The binder covered a mixed surface on its target, a barstar (barnase inhibitor) domain-containing protein from Intrasporangiaceae. A greasy patch, where a helix met a strand, lay between a charged loop near the N-terminus and a cluster of acidic and basic side chains.

Target sequence: MIRTIGPKVDLAGLIADAIEEGREVHVVEATETKQGTLEAFAEALDFPGWFGHNLDALADCLDHLAEHATQPWELIVDHVAALRAADDPAYTGLHLVLADLTLRHPSIHVTLLAR

Starting antibody Fv: VH: EVQLQQSGPELVQPGASVKISCKTSGYLFQYLTLHWVKQSHGKSLEWIGGIEPRNGRTSYKQSFKDKATLTVDKSSSTAYMELNSLTSEDSAVYYCATANYDYWGQGTLVTVSA VL: DILLTQSPAILSVSPGERVSFSCRASQSVDDYLHWFQQRINGSPRLLIEYAKKLKSGIPSRFSGSGSGTDFTLTINSVESEDIADYYCQQDLSEPDTFGSGTKLEIK

Modelled complex:
């Protein structure tokens, strides 16, 4: 399940709560473009250099990392409203990838910050 | 828990500039959003603007866009506000605070005198 | 900008009395209305967030009510330590705005 919060956001508080619950926290900052957002995921989660920079590749990399995770996650994607406003199809595709991830890996929580 | 320590009081002449610091202690400076708030003597609080240290994004109340400049130094976990072209109307106590207002600095008194 | 009008400007009560502070917004702020206490020479202190949620560490004699445009802060039984200025604040719409404040005095 994906939790969406905003436009008013306390990111530091969300991170602190997740850490107190024993979750590994990953913060990704969405940008106004699909490619910039994919790059932000790659940087934040340290994707391998062969990452294909498309939504299918994102899904594959996230699934691979989730299968090897040693603790539950809190995956926070900040500024998704900027992406949605600039490229709604990219936002929709990203949301579907993340929703599918949480269904296949229940230990992964996804929080979107709609700002 | 976040603690915000501001720089000390400033006595300045009209037309000068002043730079107020707000040093955070605790965790997650990069992930805060920090606000600056003005309180003139005997008056209410007025939001000046905010900054996200992680990405440098700023927002300003329209009346402060040409008066205040917000910056951060991530290596020292310190936020700054610079006020330019000071007049007596800028005499006030200035606070930094987290954007949810759970944590406030102690305030910095700025006095602009002729 | 959303104007927050607080009334009255000064409340003067005896210890143990129930007191209510009023805040009216110029347009709906939903429940994005928060209450602060500021003692003399002190920084503001958040008491109530989201109109009704009492912050941890705040005495239970404080409570908040309202939504939309009309909000009330109540102290059930005033104590001498409650002498302060009280402000409402909204953050639904940028810029954040604060009310003009109500000063609580003890007779």
């Amino acid at each position: 399940m994906i939790r969406t919060i905003g436009p008013k956001v306390d990111l530091a508080g969300l991170i602190a709560d997740a850490i107190e619950e024993g979750r590994e926290v990953h913060v990704v900052e969405a940008t106004e473009t699909k490619q910039g957002t994919l790059e932000a995921f790659a940087e934040a989660l340290d994707f391998p250099g062969w990452f294909g920079h498309n939504l299918d590749a994102l899904a594959d990399c996230l699934d691979h990392l989730a299968e090897h995770a040693t603790q539950p996650w809190e995956l926070i994607v900040d500024h998704v409203a900027a992406l949605r406003a600039a490229d709604d199809p990219a936002y929709t595709g990203l949301h579907l990838v993340l929703a599918d991830l949480t269904l296949r890996h229940p230990s992964i929580h996804v929080t979107l910050l709609a700002r | 828990e976040v603690q915000l320590q501001q720089s000390g009081p400033e006595l300045v002449q009209p037309g000068a500039s002043v730079k107020i610091s707000c040093k955070t202690s605790g965790y997650l400076f990069q992930y805060l959003t920090l606000h600056w708030v003005k309180q003139s003597h005997g008056k209410s609080l007025e939001w000046i603007g905010g900054i996200e240290p992680r990405n440098g994004r700023t927002s300003y109340k329209q009346s402060f866009k040409d008066k205040a400049t917000l910056t951060v130094d991530k290596s020292s976990s310190t936020a700054y506000m610079e006020l330019n072209s000071l007049t007596s109307e800028d005499s006030a106590v200035y606070y930094c605070a987290t954007a949810n207002y759970d944590y406030w600095g102690q305030g910095t008194l700025v006095t602009v005198s002729a | 900008d959303i104007l927050l009008t607080q009334s009255p400007a000064i409340l003067s009560v005896s210890p143990g009395e129930r007191v209510s502070f009023s805040c009216r917004a110029s347009q709906s702020v939903d429940d994005y209305l928060h209450w602060f206490q500021q003692r003399i020479n002190g920084s503001p202190r958040l008491l109530i967030e989201y109109a009704k949620k009492l912050k941890s560490g705040i005495p239970s004699r404080f409570s908040g009510s309202g939504s939309g445009t009309d909000f009330t802060l109540t102290i059930n039984s005033v104590e001498s330590e409650d002498i302060a200025d009280y402000y409402c604040q909204q953050d639904l719409s940028e810029p954040d705005t604060f009310g003009s404040g109500t000063k609580l005095e003890i007779k």

Every structure and effect here came from computational prediction, and none was confirmed by experiment. Numbering runs sequentially along each chain. Binder residues carry HC (heavy chain) or LC (light chain), and unprefixed residues belong to the target. The parent sequence means the best design so far.

At the start, CDR-H1 covered the greasy patch: helix residues L11, A12, I15 and A16, and strand residue V27. CDR-H2 faced E29, D78, H79 and R115, while CDR-H3 and the light chain met the loop bearing K8 and D10.

Round 1 made HC Y31R in CDR-H1, and predicted affinity fell sharply. The tyrosine had rested against L11, A12, I15 and V27, with a backbone hydrogen bond to A12. The variant could not be placed reliably, probably because a flexible, charged arginine was a poor substitute for a ring on a hydrophobic surface.

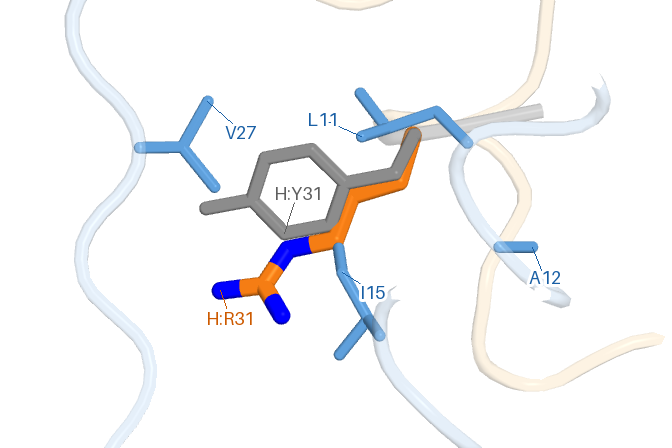
HC Y31R beside L11, A12, I15 and V27, with the old side chain gray, the new one orange and target residues blue. Here and below, any dashes link polar atoms that lie close in one sampled model; some don't hold up in repeat predictions, and the text doesn't count them.

Round 2 combined HC L28P, Y31H, T33I and E52M, and scored far below the parent sequence. No reliable binding mode emerged. HC L28 had touched A12 and I15, and HC E52 in CDR-H2 had made a hydrogen bond to H79 and a salt bridge to R115. Methionine could not form that bridge, but with CDR-H1 also altered, the cause remained open.

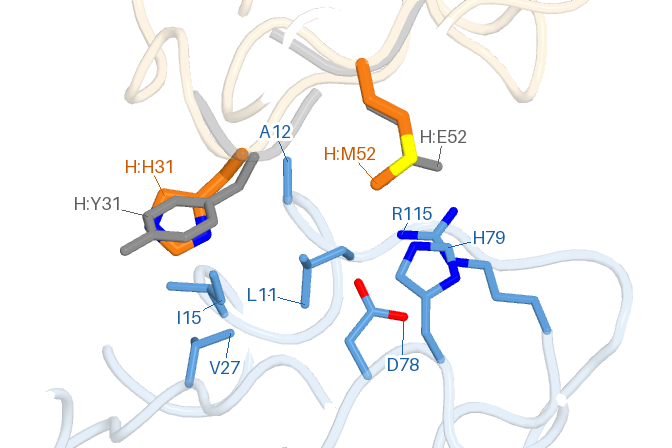
HC Y31H and E52M, laid onto the earlier pose, near L11, I15, H79 and R115.

In round 3, HC Y27M with E52Q was predicted to weaken binding greatly, and the pose became uncertain. Methionine replaced a CDR-H1 ring that had lain against A16. Glutamine kept glutamate's shape but lacked the charge that paired with R115. Either change could have mattered.

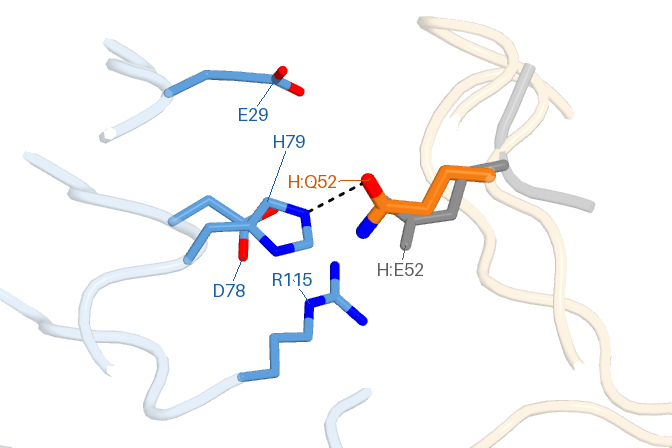
HC E52Q near E29, D78, H79 and R115.

Round 4 joined HC E52L to LC D91E, L92K and D96E in CDR-L3. Predicted affinity fell steeply, with no dependable pose. LC D91 had contacted K8 and LC D96 had grazed it, and both positions stayed acidic. The leucine, unable to pair with H79 or R115, was a plausible but unproven culprit.

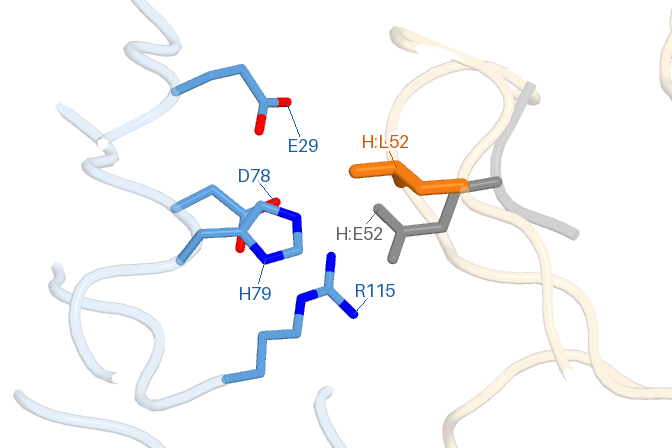
HC E52L near E29, D78, H79 and R115.

The mutations of round 5, HC Y31E, R54Y and R57K with LC D91W, scored far below the parent sequence and left the placement unresolved. They brought an acid to the greasy patch and replaced CDR-H2 arginines that had formed salt bridges, HC R54 with E29 and D78, and HC R57 with E29. These effects could not be separated.

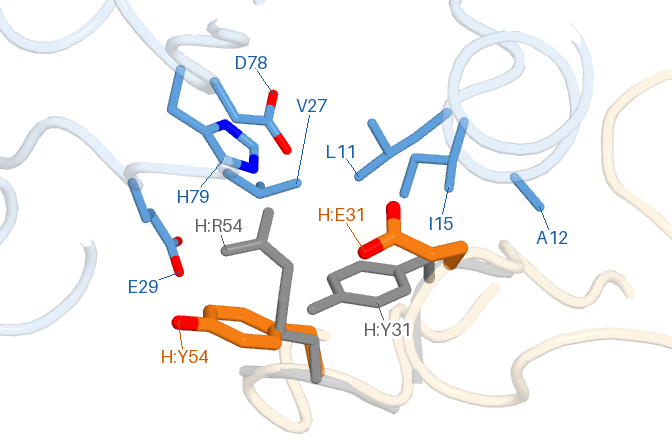
HC Y31E and R54Y, laid onto the earlier pose, near L11, V27, E29 and D78.

Round 6 introduced HC L32H, P53A and D102P with LC K53N, and predicted affinity rose. In CDR-H1, histidine settled against A12, which leucine had only brushed. The other mutated positions made no lasting target contact. HC A99 in CDR-H3 now met D10, while HC N100 lost its hydrogen bond there. A closer fit to the helix may have helped, though no mutation was tested alone. All four entered the parent sequence.

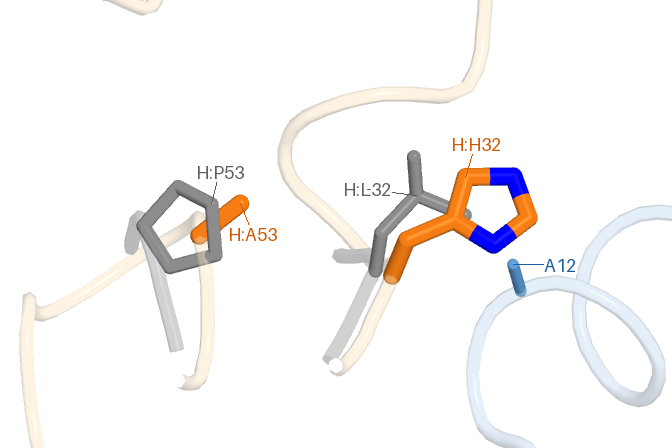
HC L32H and P53A, with the target's A12.

In round 7, HC L28K, E52F, N55K and N100F scored far below the new parent sequence, without a trustworthy pose. Lysines replaced a leucine lying along the helix and an asparagine hydrogen-bonded to E29, while phenylalanine displaced the acidic partner of R115. Any of these could have been costly.

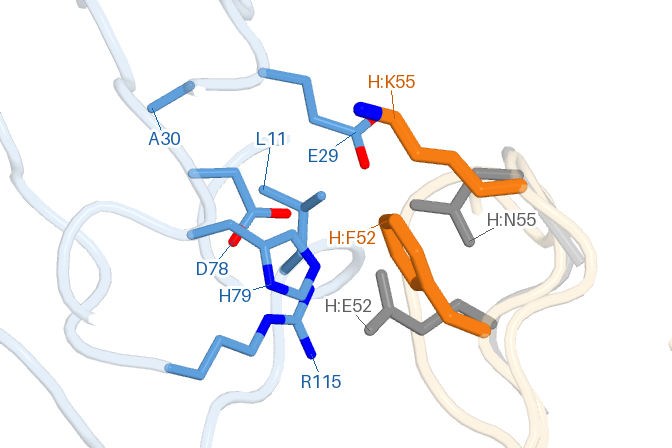
HC E52F and N55K, laid onto the earlier pose, near E29, H79 and R115.

Round 8 tried HC Y31F, E52Y and A99R with LC Y32A, and was predicted to weaken binding severely. The pose was again uncertain. Phenylalanine kept the ring used against the greasy patch, but the acid facing R115 was gone, and arginine put a positive charge near K8 as well as D10. The result said little about phenylalanine itself.

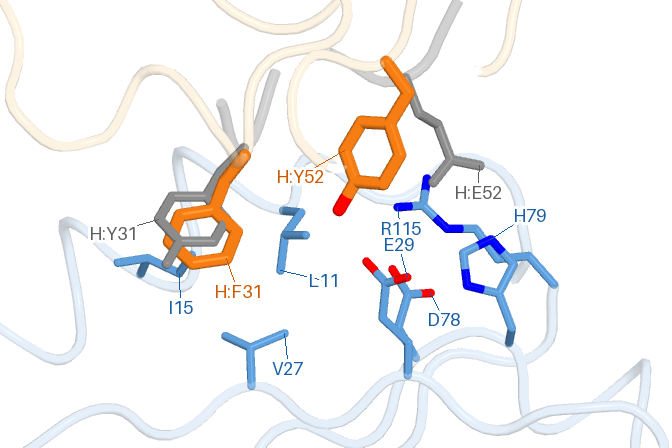
HC Y31F and E52Y near L11, I15, V27, H79 and R115.

Round 9 made only HC Y27P, which scored above the parent sequence and was kept. The tyrosine had by then lost its contact with A16, and proline made no steady contact either. Elsewhere, HC E52 pressed closer to R115 and HC R57 regained a hydrogen bond to H79. Proline may have stiffened CDR-H1 in a useful shape, an indirect effect that the contacts could not establish.

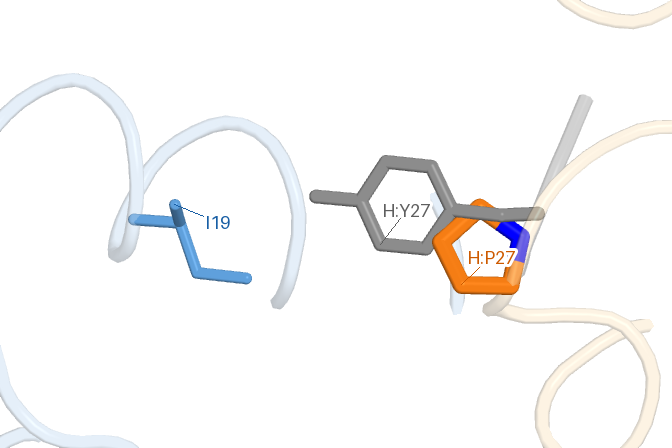
HC Y27P, with the target's I19.

With HC L28R and Y31W plus LC D91V and D96E in round 10, predicted affinity fell a long way. Tryptophan preserved the tyrosine's contacts, and both light-chain positions still met K8. Arginine lay against A16 and I19 instead of I15 and A16, and HC E52 and N55 loosened against R115 and E29. A charge on the greasy helix may have hurt, but the contacts did not explain so large a drop.

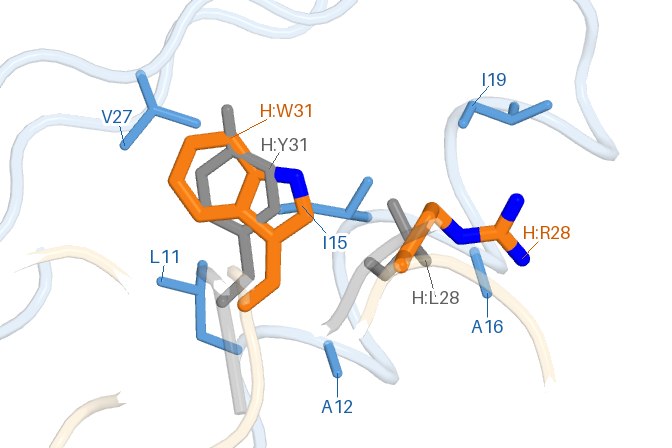
HC Y31W and L28R near L11, A12, I15, A16, I19 and V27.

Round 11 paired HC H32R with R54L and scored far below the parent sequence. The binder adopted a different pose. The new arginine reached A16 and formed a salt bridge with D17 instead of touching A12, while leucine lost the contact HC R54 had by then made with V27. The new salt bridge apparently did not compensate for the rearrangement.

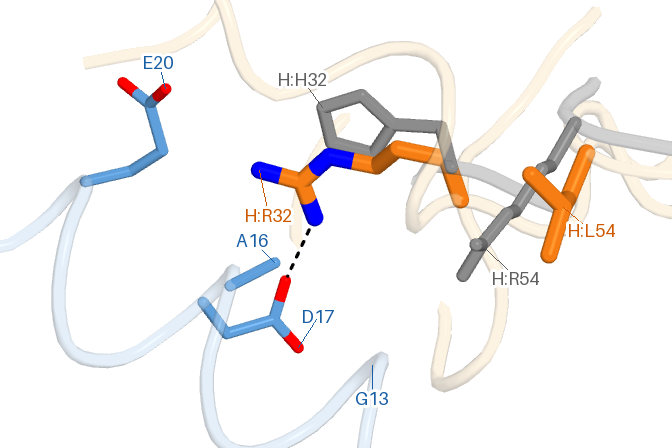
HC H32R and R54L, with the old binder laid onto the new pose, near A16, D17 and E20.

In round 12, HC E52D alone was predicted to weaken binding. Aspartate, just as acidic but one carbon shorter, lost the salt bridge to R115 and only skimmed H79. This suggested that the position needed reach as well as charge.

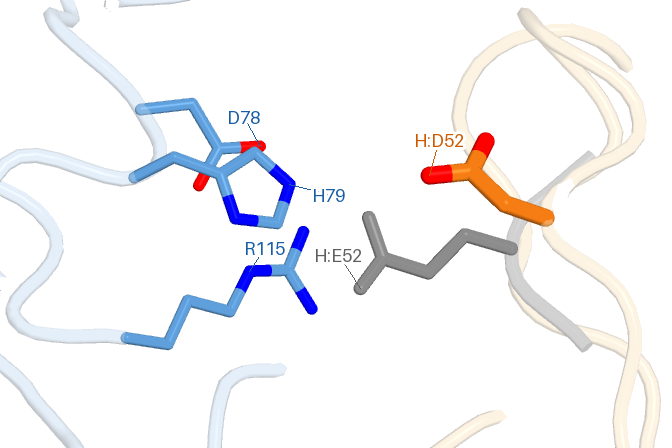
HC E52D near D78, H79 and R115.

Round 13 brought HC A99Q and LC Y32D, and predicted affinity rose. Glutamine touched K8 in addition to D10, and neighbouring HC N100 gained a hydrogen bond to the K8 backbone, although CDR-H2 loosened somewhat at H79 and R115. The CDR-L1 position had no stable contact before or after. The longer polar side chain seemed the likelier contributor, and both mutations joined the parent sequence.

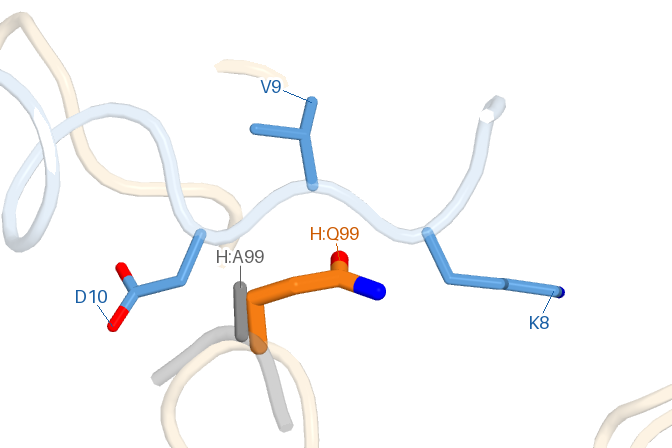
HC A99Q beside K8, V9 and D10.

Round 14 combined HC R54S and Q99S with LC D32E and K52T, and scored far below the parent sequence. HC S99 hydrogen-bonded to the V9 backbone and retained D10 but no longer reached K8, and HC N100 lost its bond there. The other mutated positions had little or no contact, so a looser hold on K8 may have been part of the cost.

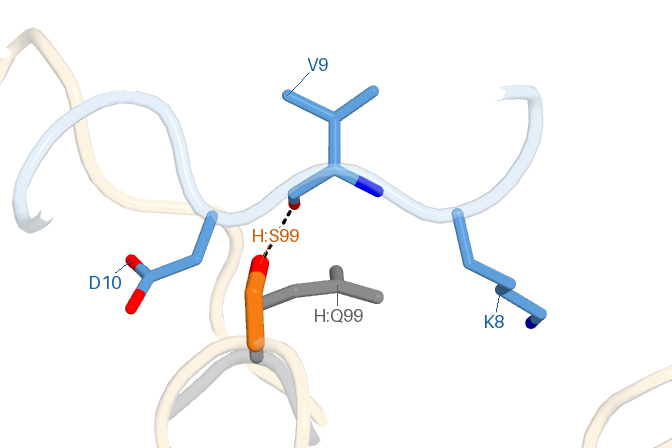
HC Q99S beside K8, V9 and D10.

For HC Y31W with E52H in round 15, predicted affinity fell. Tryptophan again matched the tyrosine's contacts. Histidine, however, lost the bonds to H79 and R115, and HC N55 let go of E29, which pointed toward CDR-H2 as the source of the loss.

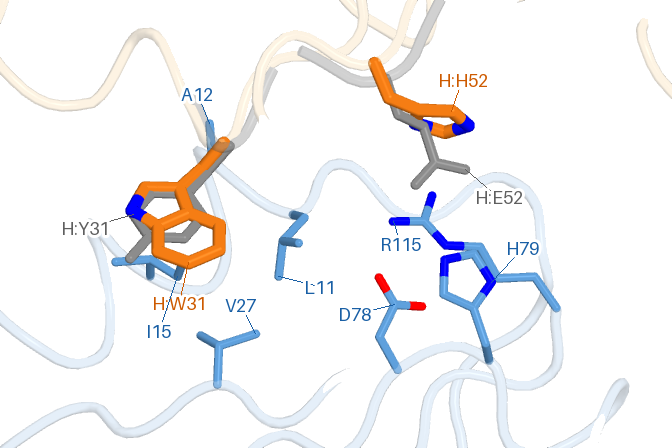
HC Y31W and E52H near L11, I15, V27, H79 and R115.

Round 16, HC L28F with E52Q, scored below the parent sequence. Phenylalanine lay further along the helix, against I15, A16 and I19 rather than A12 and A16. Glutamine gave up the H79 hydrogen bond and the R115 salt bridge. Removing the charge would have eased repulsion from nearby E29 and D78, but apparently too little to compensate.

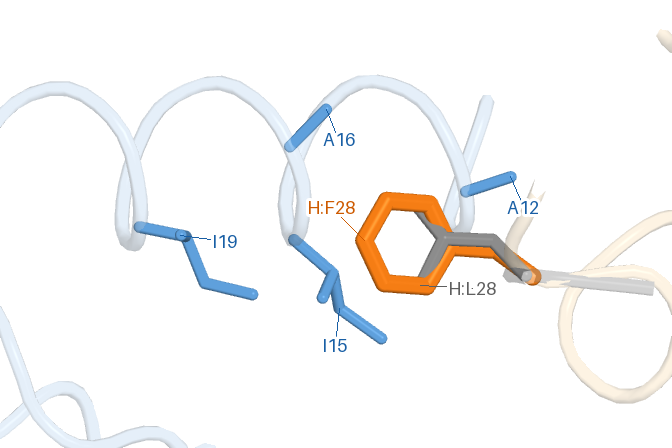
HC L28F beside A12, I15, A16 and I19.

In round 17, HC Q99T was predicted to weaken binding. Threonine kept D10 but lost K8, and the hydrogen bond from HC N100 to the K8 backbone disappeared, as it had with serine. This single mutation supported the idea that glutamine's length helped hold the loop.

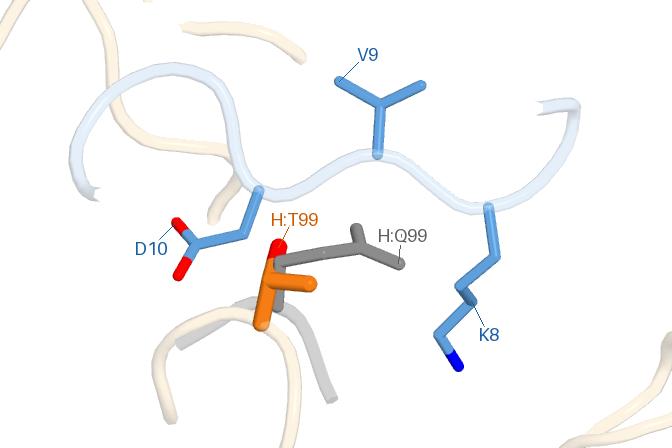
HC Q99T beside K8, V9 and D10.

Round 18 made HC Y31Q and T33Q, and predicted affinity fell sharply. HC Q31 still touched L11, A12 and I15 but lost V27 and the backbone bond to A12, and HC Q99 slipped off D10. HC Q33, like the threonine, only grazed R115. Losing the ring was the likelier cause.

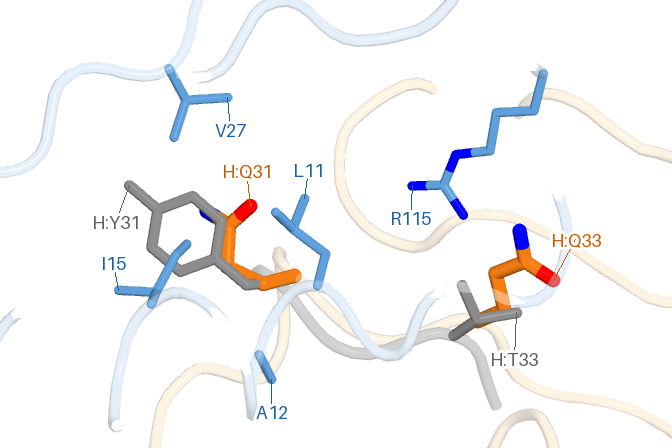
HC Y31Q and T33Q near L11, A12, I15, V27 and R115.

The best design was that of round 13, which scored far above the start and had a confidently predicted interface. It carried HC Y27P, L32H, P53A, A99Q and D102P, with LC Y32D and K53N.

Final sequence: VH: EVQLQQSGPELVQPGASVKISCKTSGPLFQYHTLHWVKQSHGKSLEWIGGIEARNGRTSYKQSFKDKATLTVDKSSSTAYMELNSLTSEDSAVYYCATQNYPYWGQGTLVTVSA VL: DILLTQSPAILSVSPGERVSFSCRASQSVDDDLHWFQQRINGSPRLLIEYAKNLKSGIPSRFSGSGSGTDFTLTINSVESEDIADYYCQQDLSEPDTFGSGTKLEIK

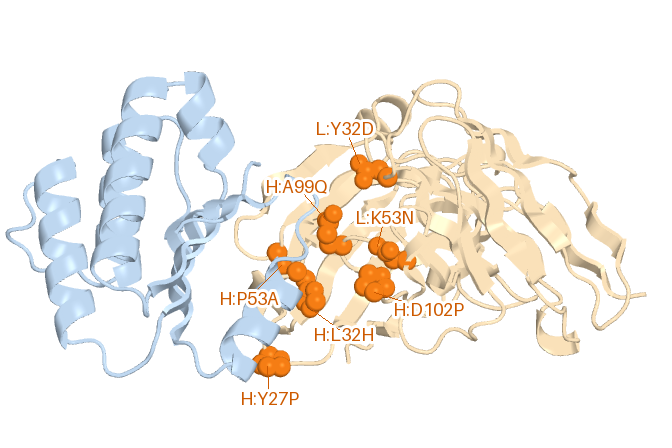
The final complex, with the target pale blue, the binder pale orange and side chains that differ from the start as orange spheres.

The predictions favored a binder that held three areas together. On the greasy patch, they favored tyrosine at HC 31, flanked by HC L28 and H32 against the helix, with proline at HC 27. Tryptophan kept the tyrosine's contacts but appeared only in lower-scoring combinations. At the charged cluster, they favored glutamate at HC 52, long and acidic enough to reach H79 and R115, with HC N55 and R57 engaging E29. At the loop, they favored a long, neutral, polar side chain at HC 99, with HC N100 bonding to the K8 backbone and LC D91 and D96 meeting that lysine. The changes to avoid were charged or non-aromatic residues at HC 31, shorter or uncharged ones at HC 52, and short ones at HC 99.